# Nanobody recognition of an NlpC/P60 domain

The target was an NlpC/P60 domain-containing protein from Gemmatimonadota, and the binder was a 120-residue nanobody.

Target sequence: MWGGTQDNGFDCSGLIQYAYGQHGIRLPRMSRDQAHAGAEVTPVADALRPGDILLFSARPGAGVTHVGLYVGELKFIHSSNRGVKLSRLDPADPEGAYWLDRWVGARRVIP

Starting nanobody: QVQLQESGGGLVQAGGSLRLSCAASGSIDSIFLMGWYRQAPGKQRELVAHSLAGILTAYADSVKGRFTISRDNAKNTVYLQMNSLKPEDTAVYYCNAEIIGTDDWLKNYWGQGTQVTVSS

The site on the target comprised a helical stretch from Leu15 to His23, strands bearing Leu69, Val71, Ile77 and Val84 to Leu86, and loop residues including Pro50 and Ile110. All three of the nanobody's binding loops, CDR1 to CDR3, took part. Residues are numbered sequentially along each chain, not by an antibody scheme.

All structures and binding effects were computed, not measured. Each design was made by mutating the best nanobody so far, called the parent, and was compared with it.

## 1. Glutamate 98 to aspartate, tryptophan 105 to leucine

In CDR3, Glu98 only grazed target Trp2, Gly3 and Tyr18, whereas Trp105 lay across target Arg82 to Lys85. Once aspartate and leucine were introduced, the nanobody became a much weaker predicted binder. No reliable pose emerged. Losing the broad indole ring was a plausible cause, although the mutations were not separated.

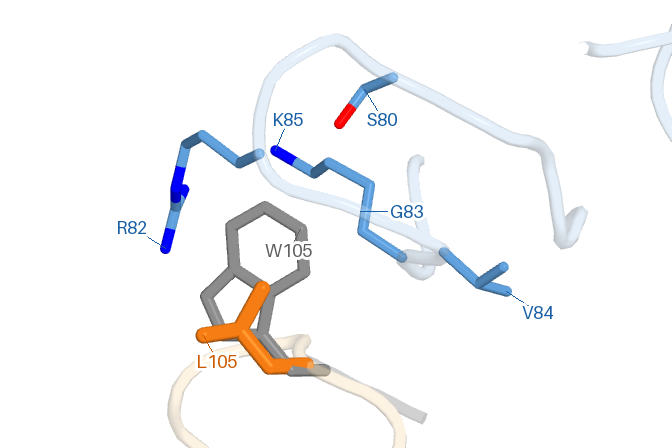
Tryptophan 105 to leucine near target Arg82 to Lys85, with the old side chain gray, the new one orange and the target's residues blue. Dashes in these pictures mark polar contacts in a single prediction; only those that persist from model to model count as bonds in the text.

## 2. Leucine 56 to histidine, isoleucine 100 to methionine

Leu56 in CDR2 rested against target Tyr20, His23 and Ile110, and Ile100 in CDR3 against target Leu86. With histidine and methionine swapped in, the nanobody ended up far weaker in modelled binding. It could not be placed with confidence. A polar ring may have suited the largely hydrophobic patch poorly, but either mutation could have been responsible.

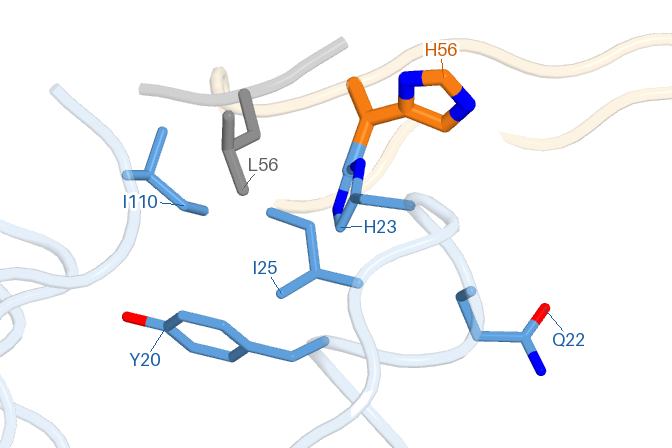
Leucine 56 to histidine beside target Tyr20, His23 and Ile110.

## 3. Isoleucine 100 to phenylalanine

Ile100 made an aliphatic contact with target Leu86. For the phenylalanine variant, predicted affinity fell relative to the parent. The ring reached target Ile77, Val84, Lys85 and Leu86, and binder Phe32 gained target Trp2. These added contacts did not explain the loss; the ring may have been an awkward fit.

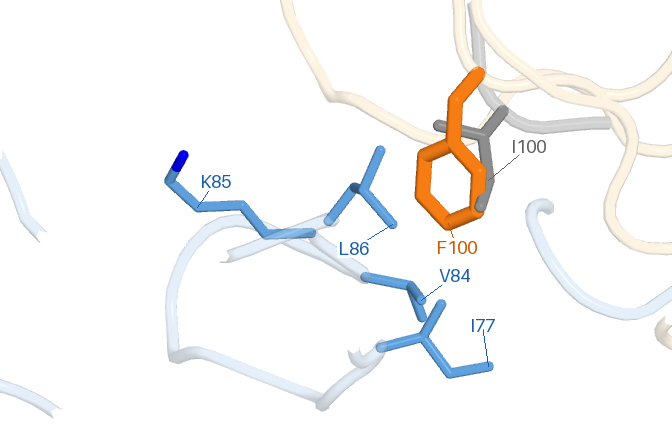
Isoleucine 100 to phenylalanine among target Ile77, Val84, Lys85 and Leu86.

## 4. Alanine 53 to leucine

Ala53 in CDR2 had no consistent contact with the target. Once leucine was introduced, the nanobody became a much tighter predicted binder, and this design became the parent.

Leu53 reached target Val71, probably burying hydrophobic surface that a methyl group was too short to cover. Binder Ile55 moved from target Pro50 to Ile110, while binder Phe32 and Asp104 gained packing against target Ala19 and Leu86, respectively.

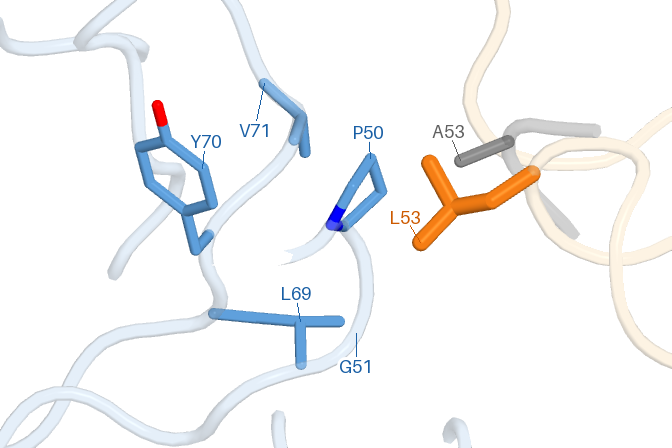
Alanine 53 to leucine near target Pro50, Leu69 and Val71.

## 5. Glutamate 98 to aspartate, tryptophan 105 to leucine

In the Leu53 parent, Glu98 leaned on target Trp2, and Trp105 still covered target Arg82 to Lys85. With aspartate and leucine swapped in, the nanobody ended up a weaker predicted binder. Asp98 had no lasting contact, and Leu105 retained only target Lys85. Both smaller side chains apparently gave up useful surface, though their shares of the loss were unknown.

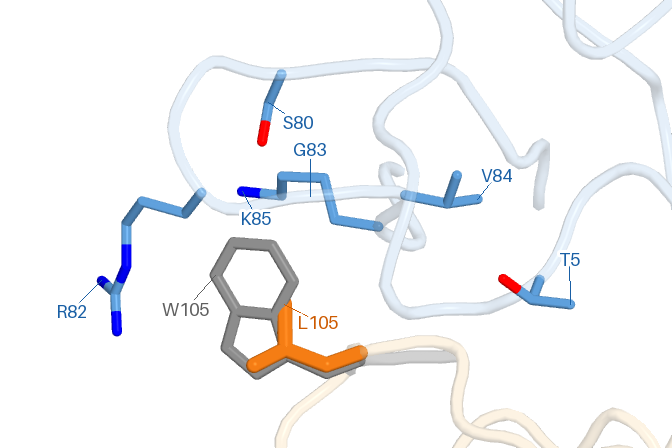
Tryptophan 105 to leucine with target Thr5, Ser80 and Arg82 to Lys85.

## 6. Leucine 53 to tyrosine, leucine 56 to methionine

Within CDR2, Leu53 met target Val71, and Leu56 met target Tyr20, His23 and Ile110. For the tyrosine and methionine variant, computed affinity fell sharply. Both new residues kept those partners, but binder Phe32 lost target Ala19, and binder Ile55 slipped from target Ile110 back to Pro50. One or both longer side chains may have disturbed the neighbouring packing.

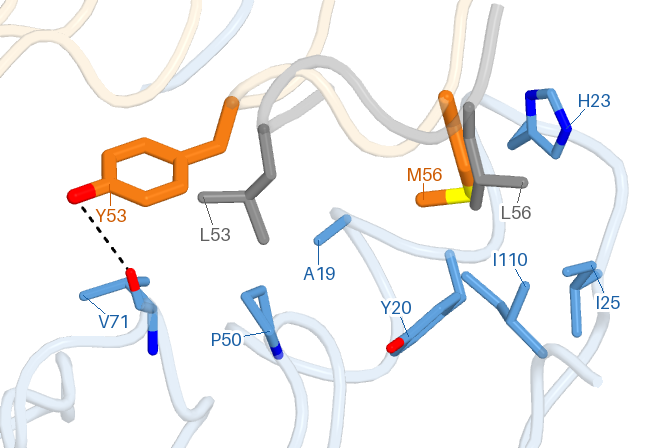
Leucine 53 to tyrosine and leucine 56 to methionine near target Tyr20, His23, Val71 and Ile110.

## 7. Leucine 53 to isoleucine, asparagine 108 to aspartate

Leu53 sat against target Val71, while Asn108 in CDR3 brushed target Trp2. Once isoleucine and aspartate were introduced, the nanobody became a weaker binder in the prediction. Ile53 only skimmed target Pro50, Gly51 and Val71, and Asp108 had no regular partner. Branching nearer the backbone may have spoiled the fit at position 53, although the added charge could also have mattered.

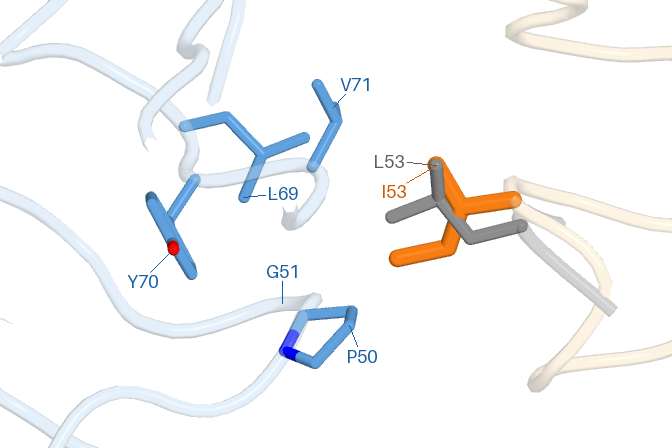
Leucine 53 to isoleucine beside target Pro50, Gly51 and Val71.

## 8. Isoleucine 55 to tryptophan, isoleucine 100 to methionine

Ile55 in CDR2 contacted target Ile110, and Ile100 now contacted both target Ile77 and Leu86. With tryptophan and methionine swapped in, the nanobody ended up a far weaker predicted binder. No dependable pose was found. Crowding by the indole or a poorer fit of flexible methionine could only be conjectured.

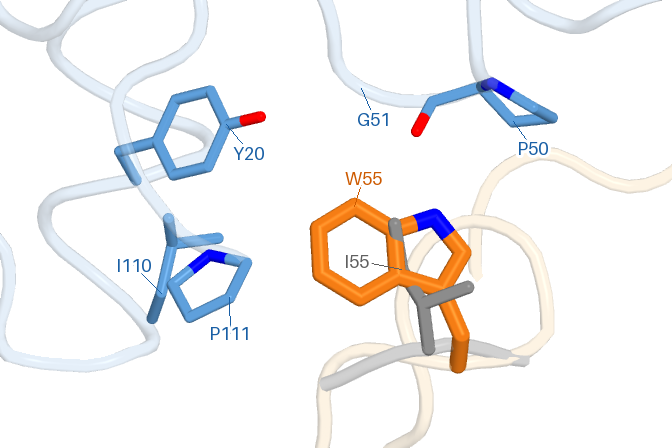
Isoleucine 55 to tryptophan near target Tyr20, Pro50 and Ile110.

## 9. Histidine 50 to phenylalanine, leucine 52 to valine

In CDR2, His50 lightly touched target Gln22 and His23, and Leu52 lay against target Tyr20 and His23. For the phenylalanine and valine variant, predicted affinity stayed about level, and the parent was kept.

The pose shifted. Phe50 settled on target Leu15, Tyr18 and Ala19, while Val52 scarcely reached Ala19. Binder Leu47 and Thr57 gained contacts with the helix, but binder Ala58 and Glu98 lost their packing. Gains and losses appeared to cancel.

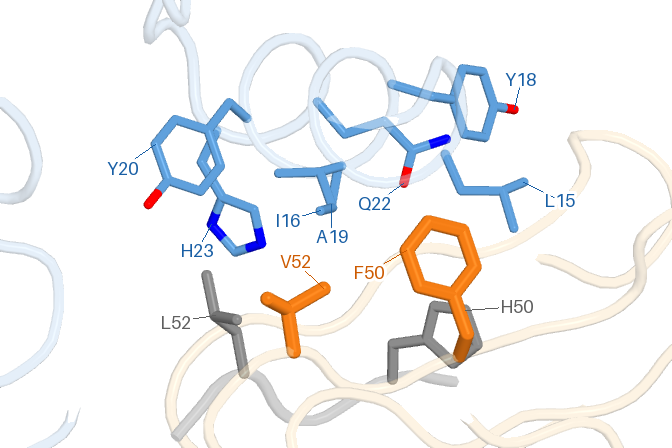
Histidine 50 to phenylalanine and leucine 52 to valine along target Leu15, Tyr18, Ala19, Tyr20 and His23.

## 10. Isoleucine 100 to phenylalanine

In the Leu53 parent, Ile100 bridged target Ile77 and Leu86. Once phenylalanine was introduced, the nanobody became a much weaker modelled binder. The ring added target Val84 and Lys85, but binder Phe32 lost target Ala19. As in design 3, wider contact brought no benefit, suggesting that shape mattered more than size here.

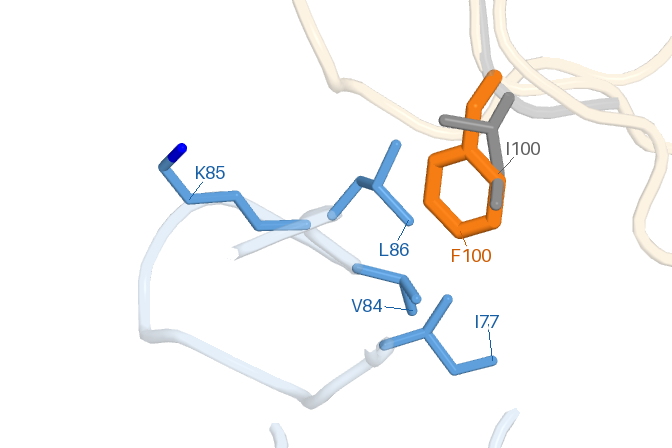
Isoleucine 100 to phenylalanine with target Ile77 and Val84 to Leu86.

## 11. Leucine 106 to tryptophan

Leu106 in CDR3 touched target Trp2 and Val84 and shared a backbone hydrogen bond with Val84. With tryptophan swapped in, the nanobody ended up weaker in predicted binding. Trp106 kept both interactions with Val84 and exchanged target Trp2 for Leu15. The rigid indole may have been harder to accommodate, though the contacts showed no clear cause.

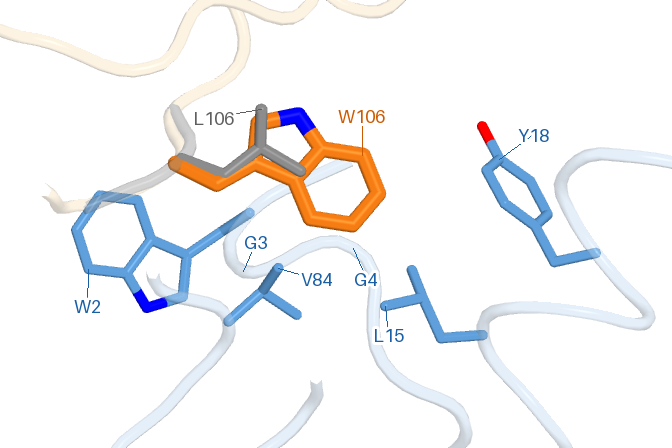
Leucine 106 to tryptophan near target Trp2, Leu15, Tyr18 and Val84.

## 12. Isoleucine 100 to phenylalanine, tryptophan 105 to arginine

Ile100 rested on target Ile77 and Leu86, and Trp105 on target Arg82 to Lys85. For the phenylalanine and arginine variant, expected affinity fell steeply.

Phe100 spread as before. Arg105 hydrogen-bonded to the backbone of target Arg82 but brought two positive charges together, and binder Leu106 lost its backbone bond to target Val84. Repulsion may have contributed, but phenylalanine alone had already caused a large predicted loss.

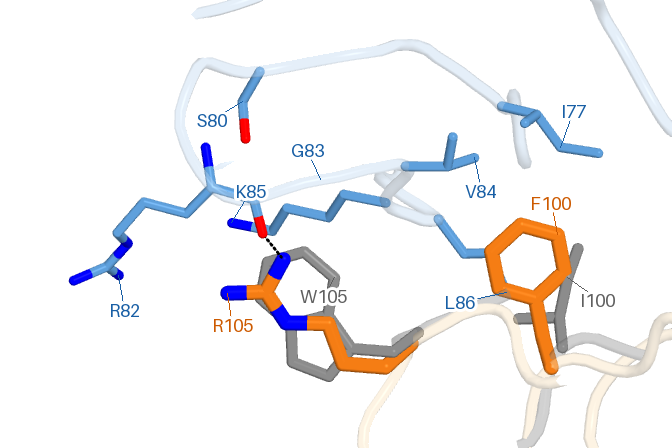
Isoleucine 100 to phenylalanine and tryptophan 105 to arginine with target Ile77 and Arg82 to Leu86.

## 13. Isoleucine 55 to glycine, isoleucine 100 to tryptophan

Ile55 met target Ile110, while Ile100 met target Ile77 and Leu86. Once glycine and tryptophan were introduced, the nanobody became a far weaker predicted binder. Its position on the target was uncertain. Glycine removed a hydrophobic side chain and tryptophan added bulk where phenylalanine had fared poorly, so either could have done harm.

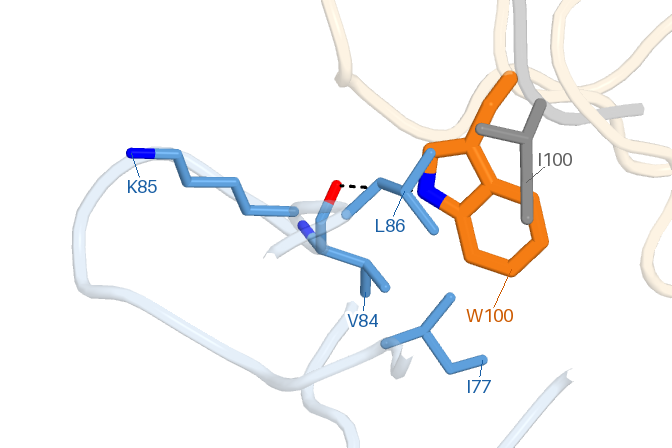
Isoleucine 100 to tryptophan among target Ile77, Val84, Lys85 and Leu86.

## 14. Leucine 56 to phenylalanine

Leu56 occupied the patch formed by target Tyr20, His23 and Ile110. With phenylalanine swapped in, the nanobody ended up much weaker in computed binding. The ring kept the same partners, but binder Phe32, Ile55 and Ala58 lost target Ala19, Ile110 and His23, respectively. The larger side chain probably displaced its neighbours, and new contacts with target Pro50 and Leu69 did not compensate.

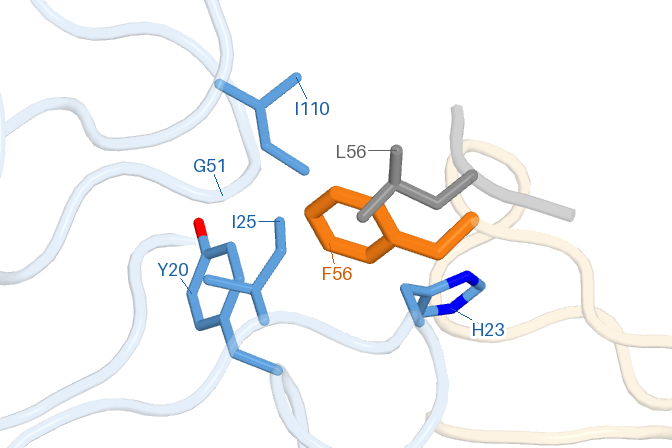
Leucine 56 to phenylalanine beside target Tyr20, His23 and Ile110.

## 15. Leucine 33 to isoleucine, histidine 50 to asparagine

Leu33 in CDR1 made only glancing contact with target His23, as did His50 with target Gln22 and His23. For the isoleucine and asparagine variant, predicted affinity rose, and this design became the parent.

Both new residues packed against target His23. Binder Leu52 gained a backbone hydrogen bond to that histidine, and binder Glu98 a hydrogen bond to target Tyr18. The pair seemed to seat the helix more closely, although neither mutation was tested alone.

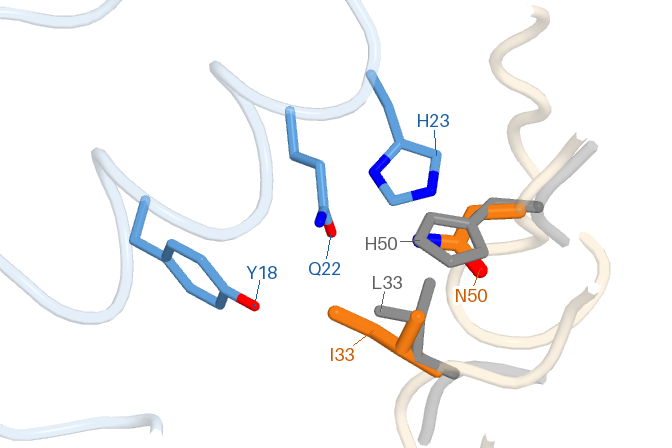
Leucine 33 to isoleucine and histidine 50 to asparagine near target Tyr18, Gln22 and His23.

## 16. Aspartate 29 to serine, leucine 106 to arginine

Asp29 in CDR1 formed salt bridges with target Lys75 and Arg88, and Leu106 held target Val84 through packing and a backbone bond. Once serine and arginine were introduced, predicted binding became neither appreciably tighter nor weaker, and the parent was retained.

Ser29 merely brushed target Lys75 and Leu86, Arg106 preserved both Val84 interactions, and binder Leu53 gained target Leu69. The salt bridges may have contributed little, or their loss may have been offset.

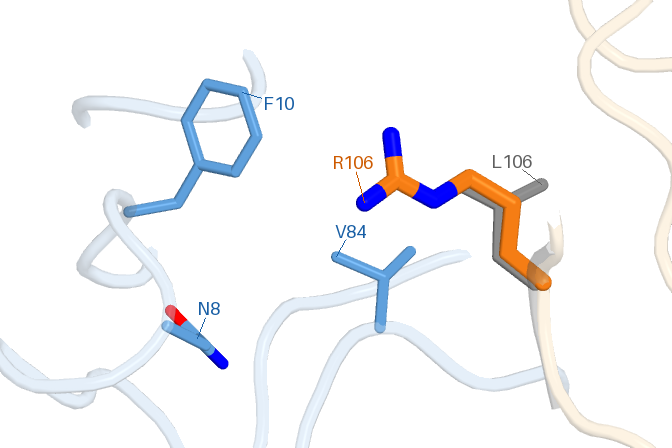
Leucine 106 to arginine with target Asn8, Phe10 and Val84.

## 17. Asparagine 50 to phenylalanine

Asn50 lay against target His23. With phenylalanine swapped in, the nanobody was predicted to bind much like the parent, which was kept. Phe50 engaged target Leu15, Tyr18 and Ala19. Binder Ile33 moved from target His23 to Leu15, and binder Phe32 and Leu52 lost target Ala19. The helix apparently accepted two comparable packing arrangements.

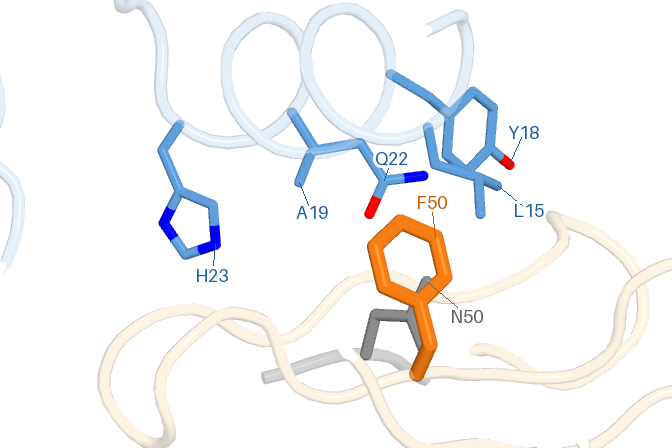
Asparagine 50 to phenylalanine along target Leu15, Tyr18, Ala19 and His23.

## The resulting nanobody

Design 15 was the best overall, with predicted binding far stronger than at the start. It carried alanine 53 to leucine, leucine 33 to isoleucine and histidine 50 to asparagine, and its interface was modelled with confidence.

Final nanobody: QVQLQESGGGLVQAGGSLRLSCAASGSIDSIFIMGWYRQAPGKQRELVANSLLGILTAYADSVKGRFTISRDNAKNTVYLQMNSLKPEDTAVYYCNAEIIGTDDWLKNYWGQGTQVTVSS

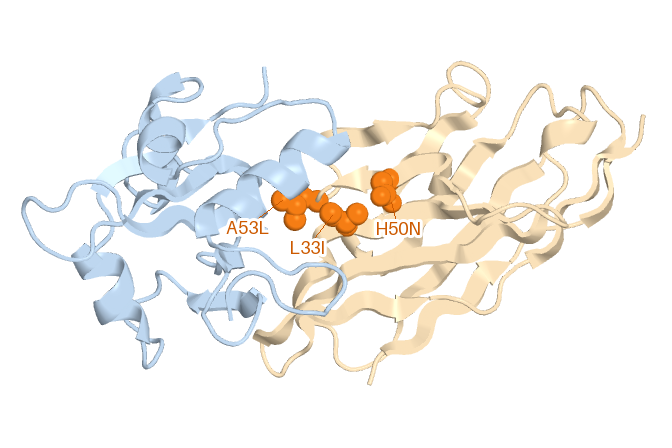
The whole final complex, with the target pale blue, the binder pale orange and the side chains that differ from the start as orange spheres.

## What the target wanted from a binder

The predictions favored medium-sized aliphatic side chains on the hydrophobic patches: Leu53 on target Val71, Ile55 on target Ile110, Leu56 on target Tyr20, His23 and Ile110, and Ile100 on target Ile77 and Leu86. Extending position 53 to leucine gave the clearest gain. Binder Phe32 spanned target Ala19, Leu69 and Ile77 but was never varied. Against the helix, the predictions favored Ile33 paired with either asparagine or phenylalanine at position 50.

In CDR3, the favored arrangement laid the broad ring of Trp105 over target Arg82 to Lys85, with backbone bonds from Asp104 and Leu106 to target Leu86 and Val84. Binder Asp29 and Asp104 supplied salt bridges, although Asp29 was replaceable in one paired change.

The predictions disfavored phenylalanine at positions 56 and 100 and tryptophan at 106. Designs that replaced Leu53, Ile55 or Trp105 also fared worse, though always with a second mutation present. Overall, predicted binding improved when loosely engaged positions were brought into contact, and declined when residues that already fitted were exchanged for bulky rings.